The target was a histidine kinase from Litorimonas, or possibly a single domain of that protein.

Target sequence: MSLRSVIRQNPNPLPVALPHDFLDEVVSKMVETGRNAVIVMESGTILRGIITDHDIIRAVHKTQSLGRSIESSKASDWMSHNVVTCDVSAKLNEVLKLMGRHKIRHIVAMDAGKPTAIISIRDILSKMHEQDELEVKVLRDLARSARVADVA

The starting design was a minibinder of 66 residues: MKSEEEWAEELLSKNPYVFRFFLDELSSGEFDLDYVAEALAAFLEDYTDIPFSVEVIERIVRRYLQ

Here is the predicted structure of the unmutated complex.
Amino acid sequence: MSLRSVIRQNPNPLPVALPHDFLDEVVSKMVETGRNAVIVMESGTILRGIITDHDIIRAVHKTQSLGRSIESSKASDWMSHNVVTCDVSAKLNEVLKLMGRHKIRHIVAMDAGKPTAIISIRDILSKMHEQDELEVKVLRDLARSARVADVA
Amino acid sequence: MKSEEEWAEELLSKNPYVFRFFLDELSSGEFDLDYVAEALAAFLEDYTDIPFSVEVIERIVRRYLQ
Repeated sequence: MSLRSVIRQNPNPLPVALPHDFLDEVVSKMVETGRNAVIVMESGTILRGIITDHDIIRAVHKTQSLGRSIESSKASDWMSHNVVTCDVSAKLNEVLKLMGRHKIRHIVAMDAGKPTAIISIRDILSKMHEQDELEVKVLRDLARSARVADVA
Repeated sequence: MKSEEEWAEELLSKNPYVFRFFLDELSSGEFDLDYVAEALAAFLEDYTDIPFSVEVIERIVRRYLQ
């Protein structure tokens, strides 16, 4: 099972920012796409970095301690330069190993050398779950009934 | 009346592609336990709408590694 199969199941826009975009624009892209990460590209072809929701939280914390706002911070100031990429033909088990080694939750999927998607660990685990979904559906209904009783 | 831990463990046991992958990788030393526990908690929440605590998941995983 390959990374391409995850991309086909999650056909979302690839959220892209420029290095000089302000972080409030990056946050807007995350909200509009529903994605927790944005790639930073130069000239539409050069992958410079990635910004995650964790990077935004760190930026808000740091700028507040300096009496500043993220609205004056640029994507290039806060992006991670060590962007981890995988070809779309990569096997999901190998992608998960790569994520664990780098302690990352997002990777950039590459097709013919071009960024095509940002894939989260949750996207991959969702794809791996599909083969067991029938049995889990039965147990989920039972767990949900028990939880409702506990809350009430 | 099953506890949160008992329900979480049963759900993980029914998802061997996900659960056994992480147990094997933890045993090889390639993953941190806290990374795995967070990933599994998020996985269960996606499918059940139940926000299992990361600490509960961590306790389950520790038992399977011993």

The site on the target was mostly helical. One stretch presented Leu96, Lys97 and Gly100, followed by a loop bearing Lys103 and Arg105. A second offered Arg122, Leu125, Ser126, Met128 and His129, with Asp132 just beyond, and a third ran from Leu139 to Arg147. Hydrophobic patches thus lay among positively charged side chains. Every residue numbered above 66 in what follows is the target's, and all mutations were in the binder.

Nothing was measured in the lab: the structures and the effect of each mutation were all computed. Each round was compared with the running best, initially the starting design.

## Round 1: position 21

The mutation p.Phe21Thr replaced an aromatic ring in the binder's second helix that lay against the target's Asn93, Leu96 and Lys97. Predicted affinity fell, and the starting design remained the running best.

Thr21 reached only Met128. Elsewhere, binder Val18 gained a backbone hydrogen bond to Asp132, Phe22 met Ile121 and Phe31 met Leu96. These additions apparently could not make up for the broad ring, whose surface a short, polar side chain could not cover.

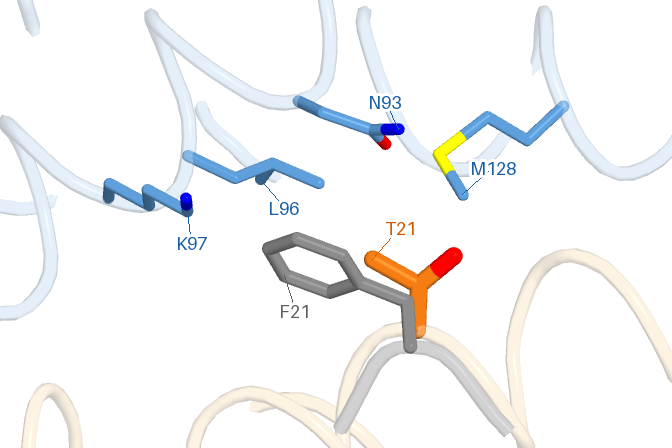
Close-up of p.Phe21Thr with target Asn93, Leu96, Lys97 and Met128, showing the old side chain in gray, the new one in orange and target residues in blue. Only one of the repeated predictions is pictured each time, with dashes for its possible hydrogen bonds; the text follows the consensus of the predictions, so the two can differ.

## Round 2: positions 7 and 47

This round combined p.Trp7Glu + p.Tyr47Gln. Trp7, in the first helix, rested on the target's Leu142, Ala143 and Ala146. Tyr47, in the third, hydrogen-bonded to Ser126, touched His129 and made a backbone hydrogen bond with Arg140. Predicted affinity was essentially unchanged, and the pair was not kept.

Glu7 had no lasting contact, while Gln47 lay against His129 and hydrogen-bonded to it. Neither large ring seemed essential, despite how much of the target each had touched.

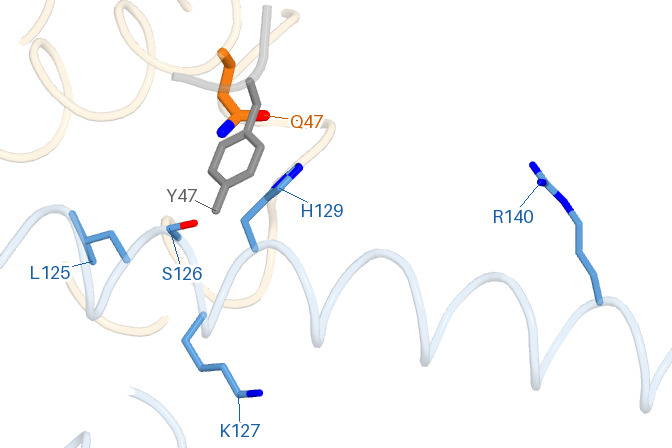
Position 47 in p.Tyr47Gln, with target Leu125, Ser126, Lys127, His129 and Arg140.

## Round 3: positions 10 and 50

In p.Glu10Gln + p.Ile50Val, the residues replaced were a first-helix glutamate touching the target's Leu139 and a loop isoleucine touching Ala143 and Arg147. The variant performed about the same in silico and was set aside.

Neither new side chain held a steady contact. The original contacts with this far stretch of the site therefore probably contributed little.

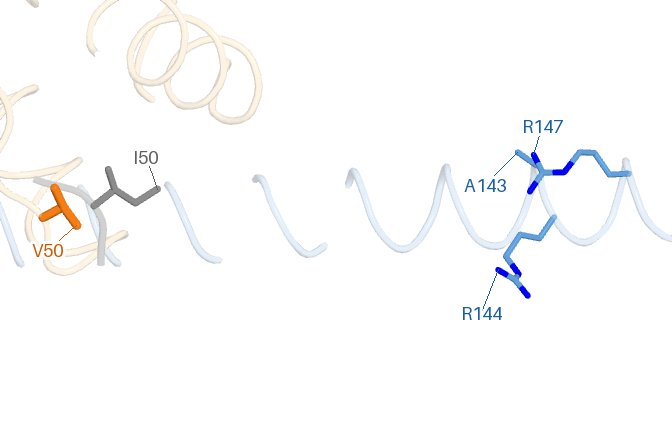
The p.Ile50Val mutation beside target Ala143, Arg144 and Arg147.

## Round 4: position 47

The single mutation p.Tyr47Asn removed the tyrosine that engaged the target's Ser126, His129 and Arg140. Predicted affinity held level, so the running best did not change.

Like glutamine before it, Asn47 touched His129 and formed a hydrogen bond with it. A smaller polar group that could pair with the histidine seemed an adequate substitute for the ring.

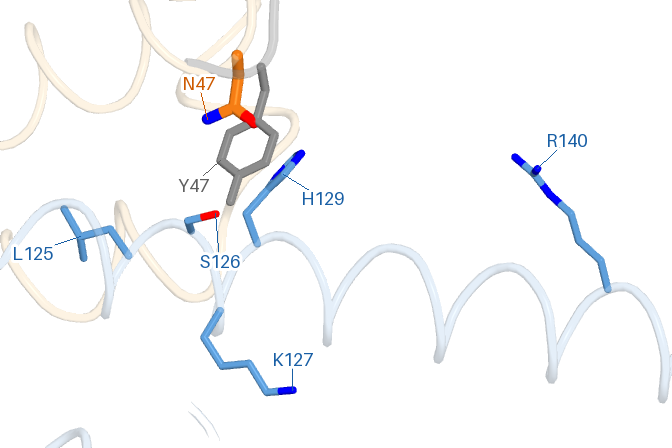
A view of p.Tyr47Asn among target Leu125, Ser126, Lys127, His129 and Arg140.

## Round 5: position 21

With p.Phe21Ala, the ring lying against the target's Asn93, Leu96 and Lys97 was cut back to a methyl group. The result was a far poorer predicted binder and was discarded.

The binder could no longer be placed reliably, so no new contacts could be read. Together with the threonine result, this suggested that the phenylalanine was a hydrophobic anchor.

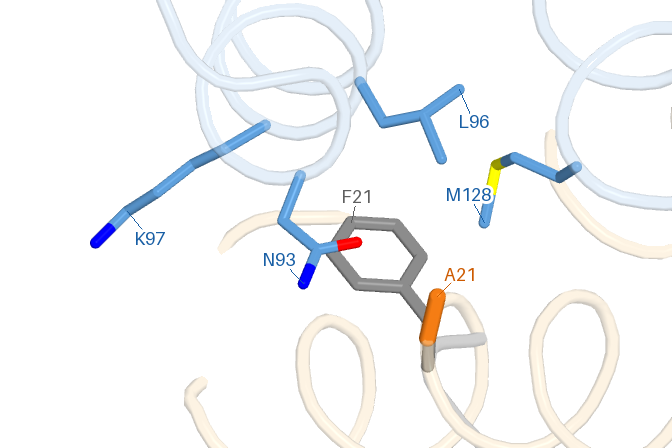
The site of p.Phe21Ala, with target Asn93, Leu96, Lys97 and Met128.

## Round 6: position 17

Near the start of the second helix, p.Tyr17Thr replaced a tyrosine that leaned on the target's Gln131 and Asp132. It outperformed the starting design in silico and became the running best.

Thr17 sat against Met128. Farther away, binder Thr48 gained a backbone hydrogen bond with Arg144, which Ile50 now also touched. The smaller side chain may have let the binder settle more comfortably, with threonine's methyl group suiting the nonpolar methionine.

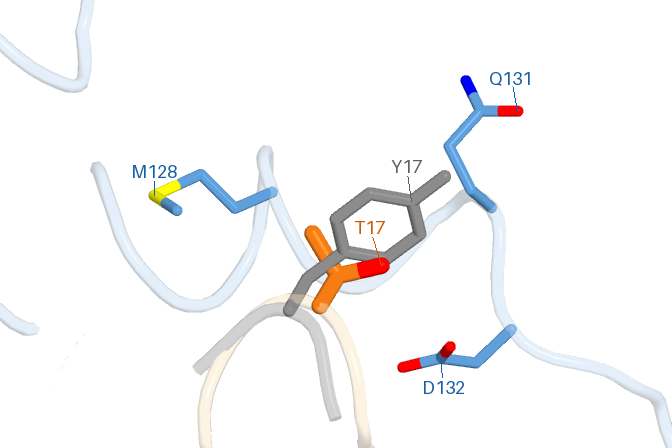
Close-up of p.Tyr17Thr with target Met128, Gln131 and Asp132.

## Round 7: position 46

The mutation p.Asp46Phe exchanged a third-helix aspartate that touched the target's Arg122 and formed a salt bridge with it. This design underperformed in silico and was dropped.

Phe46 still touched Arg122, but without the charge pairing. Binder Ile50 also lost Arg144 and Arg147, and Phe21 lost Lys97. A bulky ring with no hydrogen-bonding group was probably a poor match for this polar spot.

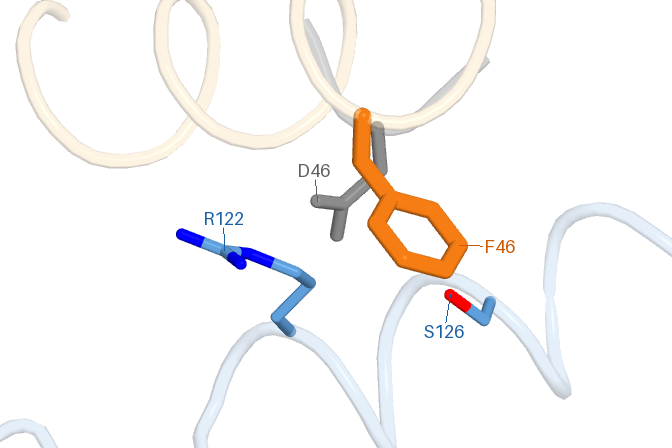
The p.Asp46Phe mutation next to target Arg122 and Ser126.

## Round 8: positions 16 and 32

Next came p.Pro16Val + p.Asp32Asn. Pro16, in the second helix, only grazed the target's Asp132, while the loop residue Asp32 formed a salt bridge with Lys103. Predicted affinity dropped, and the round 6 design stayed in place.

Val16 made a backbone hydrogen bond with Asp132 and binder Val18 gained Met128, but Asn32 hardly reached Lys103. Losing the salt bridge was a plausible cause, as was losing proline's rigidity, and the paired test could not separate them.

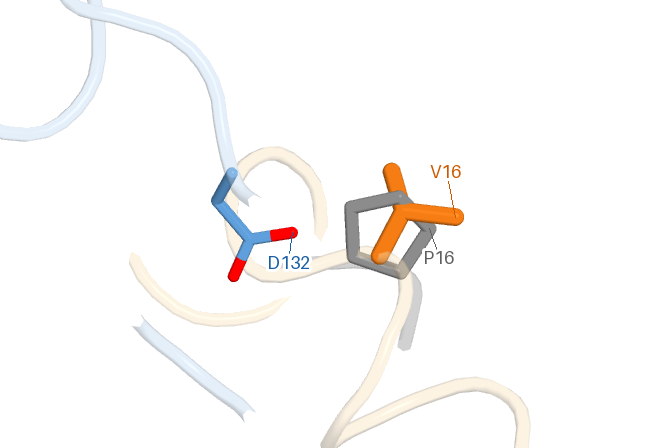
Position 16 in p.Pro16Val, with target Asp132.

## Round 9: position 25

In the second helix, p.Glu25Leu replaced a glutamate that both lay along the target's Lys97 and formed a salt bridge with it. Predicted affinity fell sharply, and the mutation was not kept.

No trustworthy model of the complex emerged. Leucine could in principle have rested against the lysine's carbon chain, but could not pair with its charged tip, so the salt bridge was the likely missing ingredient.

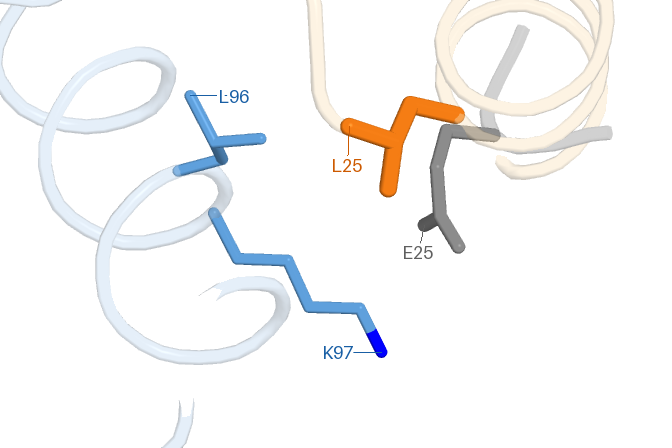
The site of p.Glu25Leu, with target Leu96 and Lys97.

## Round 10: positions 47 and 48

Two third-helix neighbors changed in p.Tyr47Glu + p.Thr48Ser. Tyr47 had contacts and hydrogen bonds with the target's Ser126, His129 and Arg140, while Thr48 touched Arg140 and made a backbone hydrogen bond with Arg144. The variant was a comparable predicted binder and was not carried forward.

Glu47 kept a contact and a hydrogen bond with His129, whereas Ser48 held nothing steadily. Binder Trp7 lost Leu142, Ala143 and Ala146, but Thr17 gained hydrogen bonds with Asp132 and Val18 gained Met128. Once more, a polar residue facing His129 seemed sufficient at position 47.

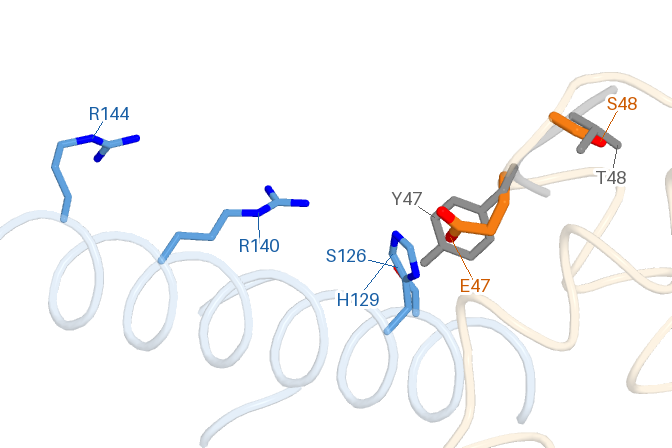
A view of p.Tyr47Glu + p.Thr48Ser with target Ser126, His129, Arg140 and Arg144.

## Round 11: position 14

The mutation p.Lys14Asn altered a first-helix lysine that touched the target's Leu139 and formed a salt bridge with Glu135. Predicted affinity barely moved, leaving the running best as it was.

Asn14 retained only Leu139. Binder Thr17 gained a hydrogen bond to Asp132, and Phe21 lost Lys97. Unlike the pairing at position 25, this salt bridge appeared dispensable.

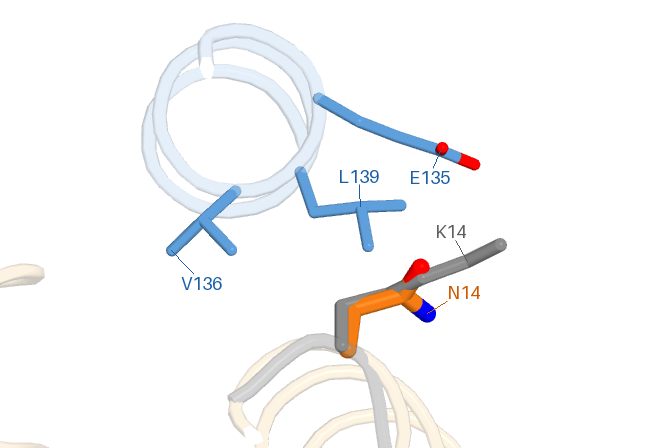
Close-up of p.Lys14Asn with target Glu135, Val136 and Leu139.

## Round 12: position 15

In the loop between the first two helices, p.Asn15Ala shortened a side chain that touched the target's Val136 in the running best. Predicted affinity rose, and the new running best carried p.Asn15Ala + p.Tyr17Thr.

Ala15 only brushed His129 and Asp132, but the first helix rearranged its contacts. Binder Glu10 and Leu11 gained Leu142 and Lys14 gained Val138, while Trp7 lost Ala143 and Glu10 lost Leu139. Phe21 also lost Lys97. The benefit was probably indirect, with a smaller loop residue letting the helix sit better against the target's hydrophobic side chains.

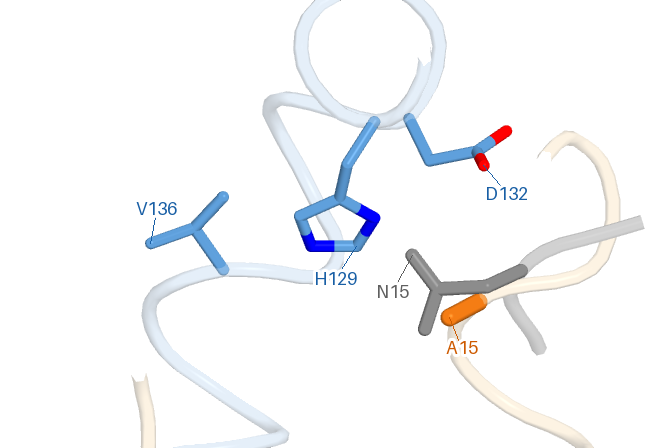
The p.Asn15Ala mutation among target His129, Asp132 and Val136.

## Round 13: positions 21 and 22

The pair p.Phe21Tyr + p.Phe22Asn changed adjacent rings in the second helix. Phe21 now lay against the target's Asn93, Leu96 and Met128, and Phe22 against Leu125. The variant underperformed by a wide margin in silico and was discarded.

Its position on the target became too uncertain to interpret. Both mutations brought polar groups to a largely hydrophobic patch, which could explain the loss, although their separate shares were unknown.

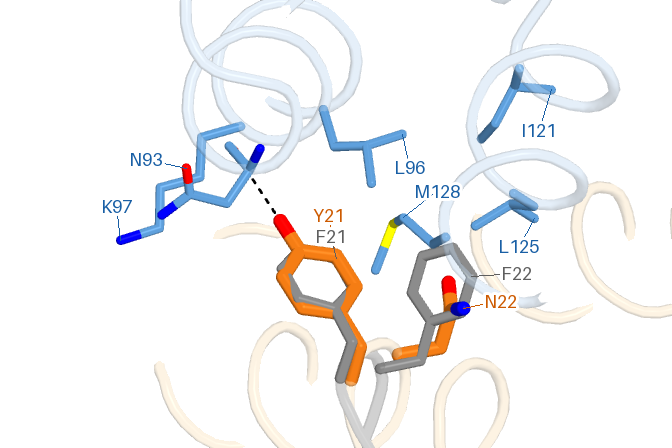
The site of p.Phe21Tyr + p.Phe22Asn, with target Asn93, Leu96, Lys97, Ile121, Leu125 and Met128.

## Round 14: positions 17 and 38

This round tested p.Thr17Val + p.Glu38Ile. Thr17 touched the target's Met128 and bonded to Asp132 through both backbone and side-chain hydrogen bonds. Glu38, in the third helix, formed a salt bridge with Arg105. A poorer predicted binder resulted, so the round 12 design was retained.

Val17 touched Met128 and Asp132, Ile38 touched Arg105, and binder Asp46 added a contact with Arg122. Both mutated positions thus stayed against the target but lost their polar bonds. Either loss, or both, could have caused the decline.

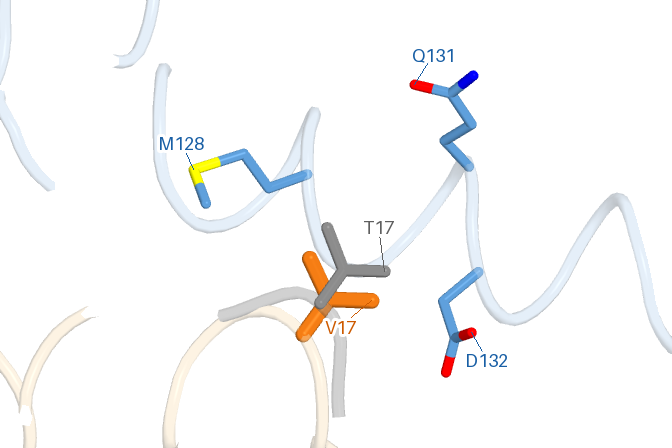
Position 17 in p.Thr17Val, with target Met128, Gln131 and Asp132.

## Round 15: positions 11 and 22

In p.Leu11Asn + p.Phe22His, the first-helix leucine had rested on the target's Leu139 and Leu142, and the phenylalanine on Leu125. Predicted affinity declined, and neither mutation was kept.

The binder shifted on the target. His22 still met Leu125, but Asn11 had no stable partner, and binder Met1, Trp7 and Glu10 lost Ala149, Ala146 and Leu142, respectively. Ala15 gained His129 and Phe21 regained Lys97. The first helix appeared to have loosened, plausibly because asparagine suited the target's leucines poorly, though the histidine may have contributed.

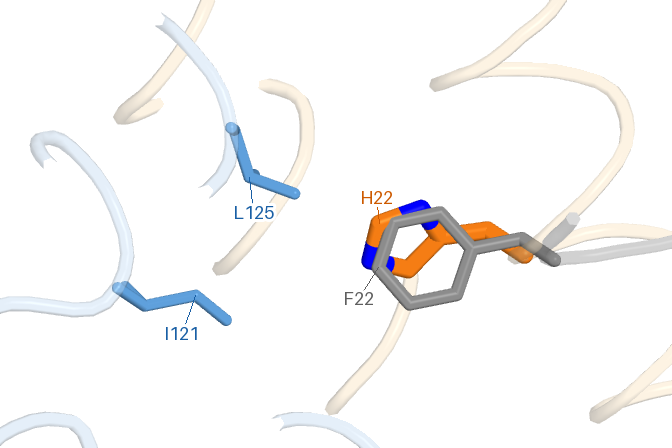
Close-up of p.Phe22His with target Ile121 and Leu125.

## Round 16: positions 10 and 46

The mutations p.Glu10Asp + p.Asp46Gln replaced a glutamate touching the target's Leu142 and the aspartate salt-bridged to Arg122. This was a better predicted binder, and it became the running best with both mutations.

Asp10 made only slight contact with Leu142. Gln46 lay against Arg122 and added a hydrogen bond to Ser126. Its longer, polar side chain may have served both target residues in a way phenylalanine could not, but the gain could not be assigned to either mutation alone. The salt bridge at position 46 was evidently not required.

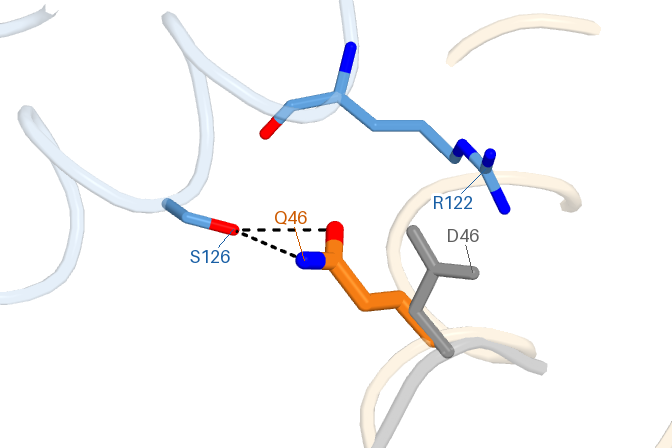
A view of p.Asp46Gln with target Arg122 and Ser126.

## Round 17: positions 21 and 30

With p.Phe21Ile + p.Glu30Thr, the changes fell on the ring touching the target's Asn93, Leu96 and Met128 and on a loop glutamate that scarcely reached Arg101. Predicted affinity fell steeply, and the running best stood.

Ile21 kept only Met128, while Thr30 lightly skimmed Lys97, Gly100 and Arg101. Although the mutations were not separated, the earlier results pointed to position 21, where hydrophobicity without the ring's shape and reach seemed insufficient.

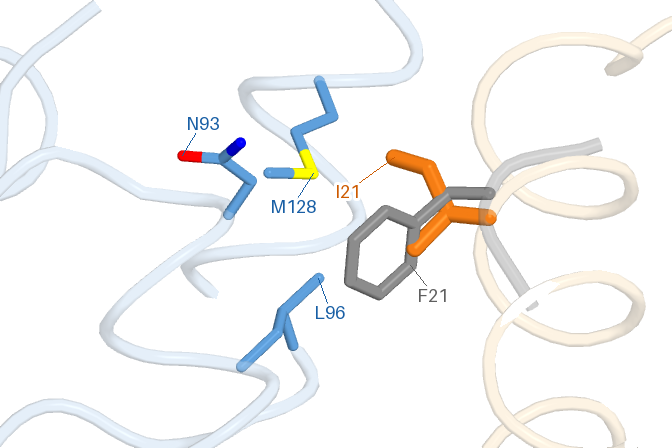
The p.Phe21Ile mutation with target Asn93, Leu96 and Met128.

## The overall best design

The best design came from round 16 and carried p.Glu10Asp + p.Asn15Ala + p.Tyr17Thr + p.Asp46Gln. It was a far better predicted binder than the starting design, with a confidently modelled interface.

Final sequence: MKSEEEWAEDLLSKAPTVFRFFLDELSSGEFDLDYVAEALAAFLEQYTDIPFSVEVIERIVRRYLQ

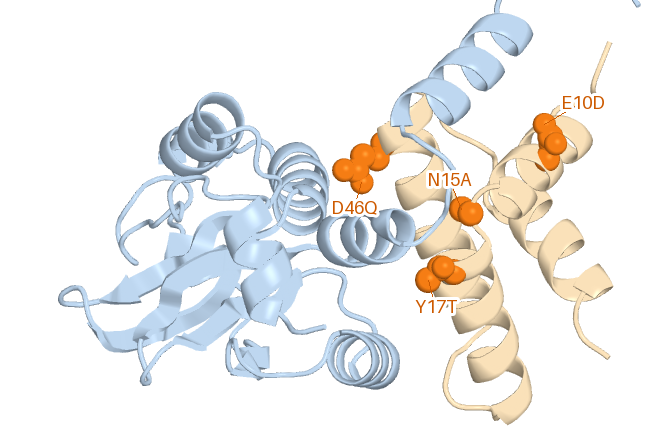
The whole final complex, with the target in pale blue, the binder in pale orange and side chains that differ from the start as orange spheres.

## What the target wanted from a binder

The predictions most clearly favored two residues of the binder's second helix: phenylalanine at 21, against the target's Asn93, Leu96 and Met128, and glutamate at 25, paired with Lys97. Paired mutations gave less direct support to hydrophobic residues at 11 and 22, facing the target's leucines, and acidic ones at 32 and 38, facing Lys103 and Arg105. Binder Val18, Phe31, Tyr35, Ala42 and Phe43 also lined the interface but were never tested.

The predicted gains came with alanine at 15, threonine at 17 between Met128 and Asp132, and glutamine at 46 beside Arg122 and Ser126, the last together with aspartate at 10. Position 47 accepted several polar side chains that hydrogen-bonded to His129, and positions 7, 14, 48 and 50 tolerated the changes tried.

The predictions argued against shrinking or reshaping the ring at 21, putting polar groups against the leucine patches, and placing purely hydrophobic side chains where the binder met the target's charged groups, above all at 25 and 46.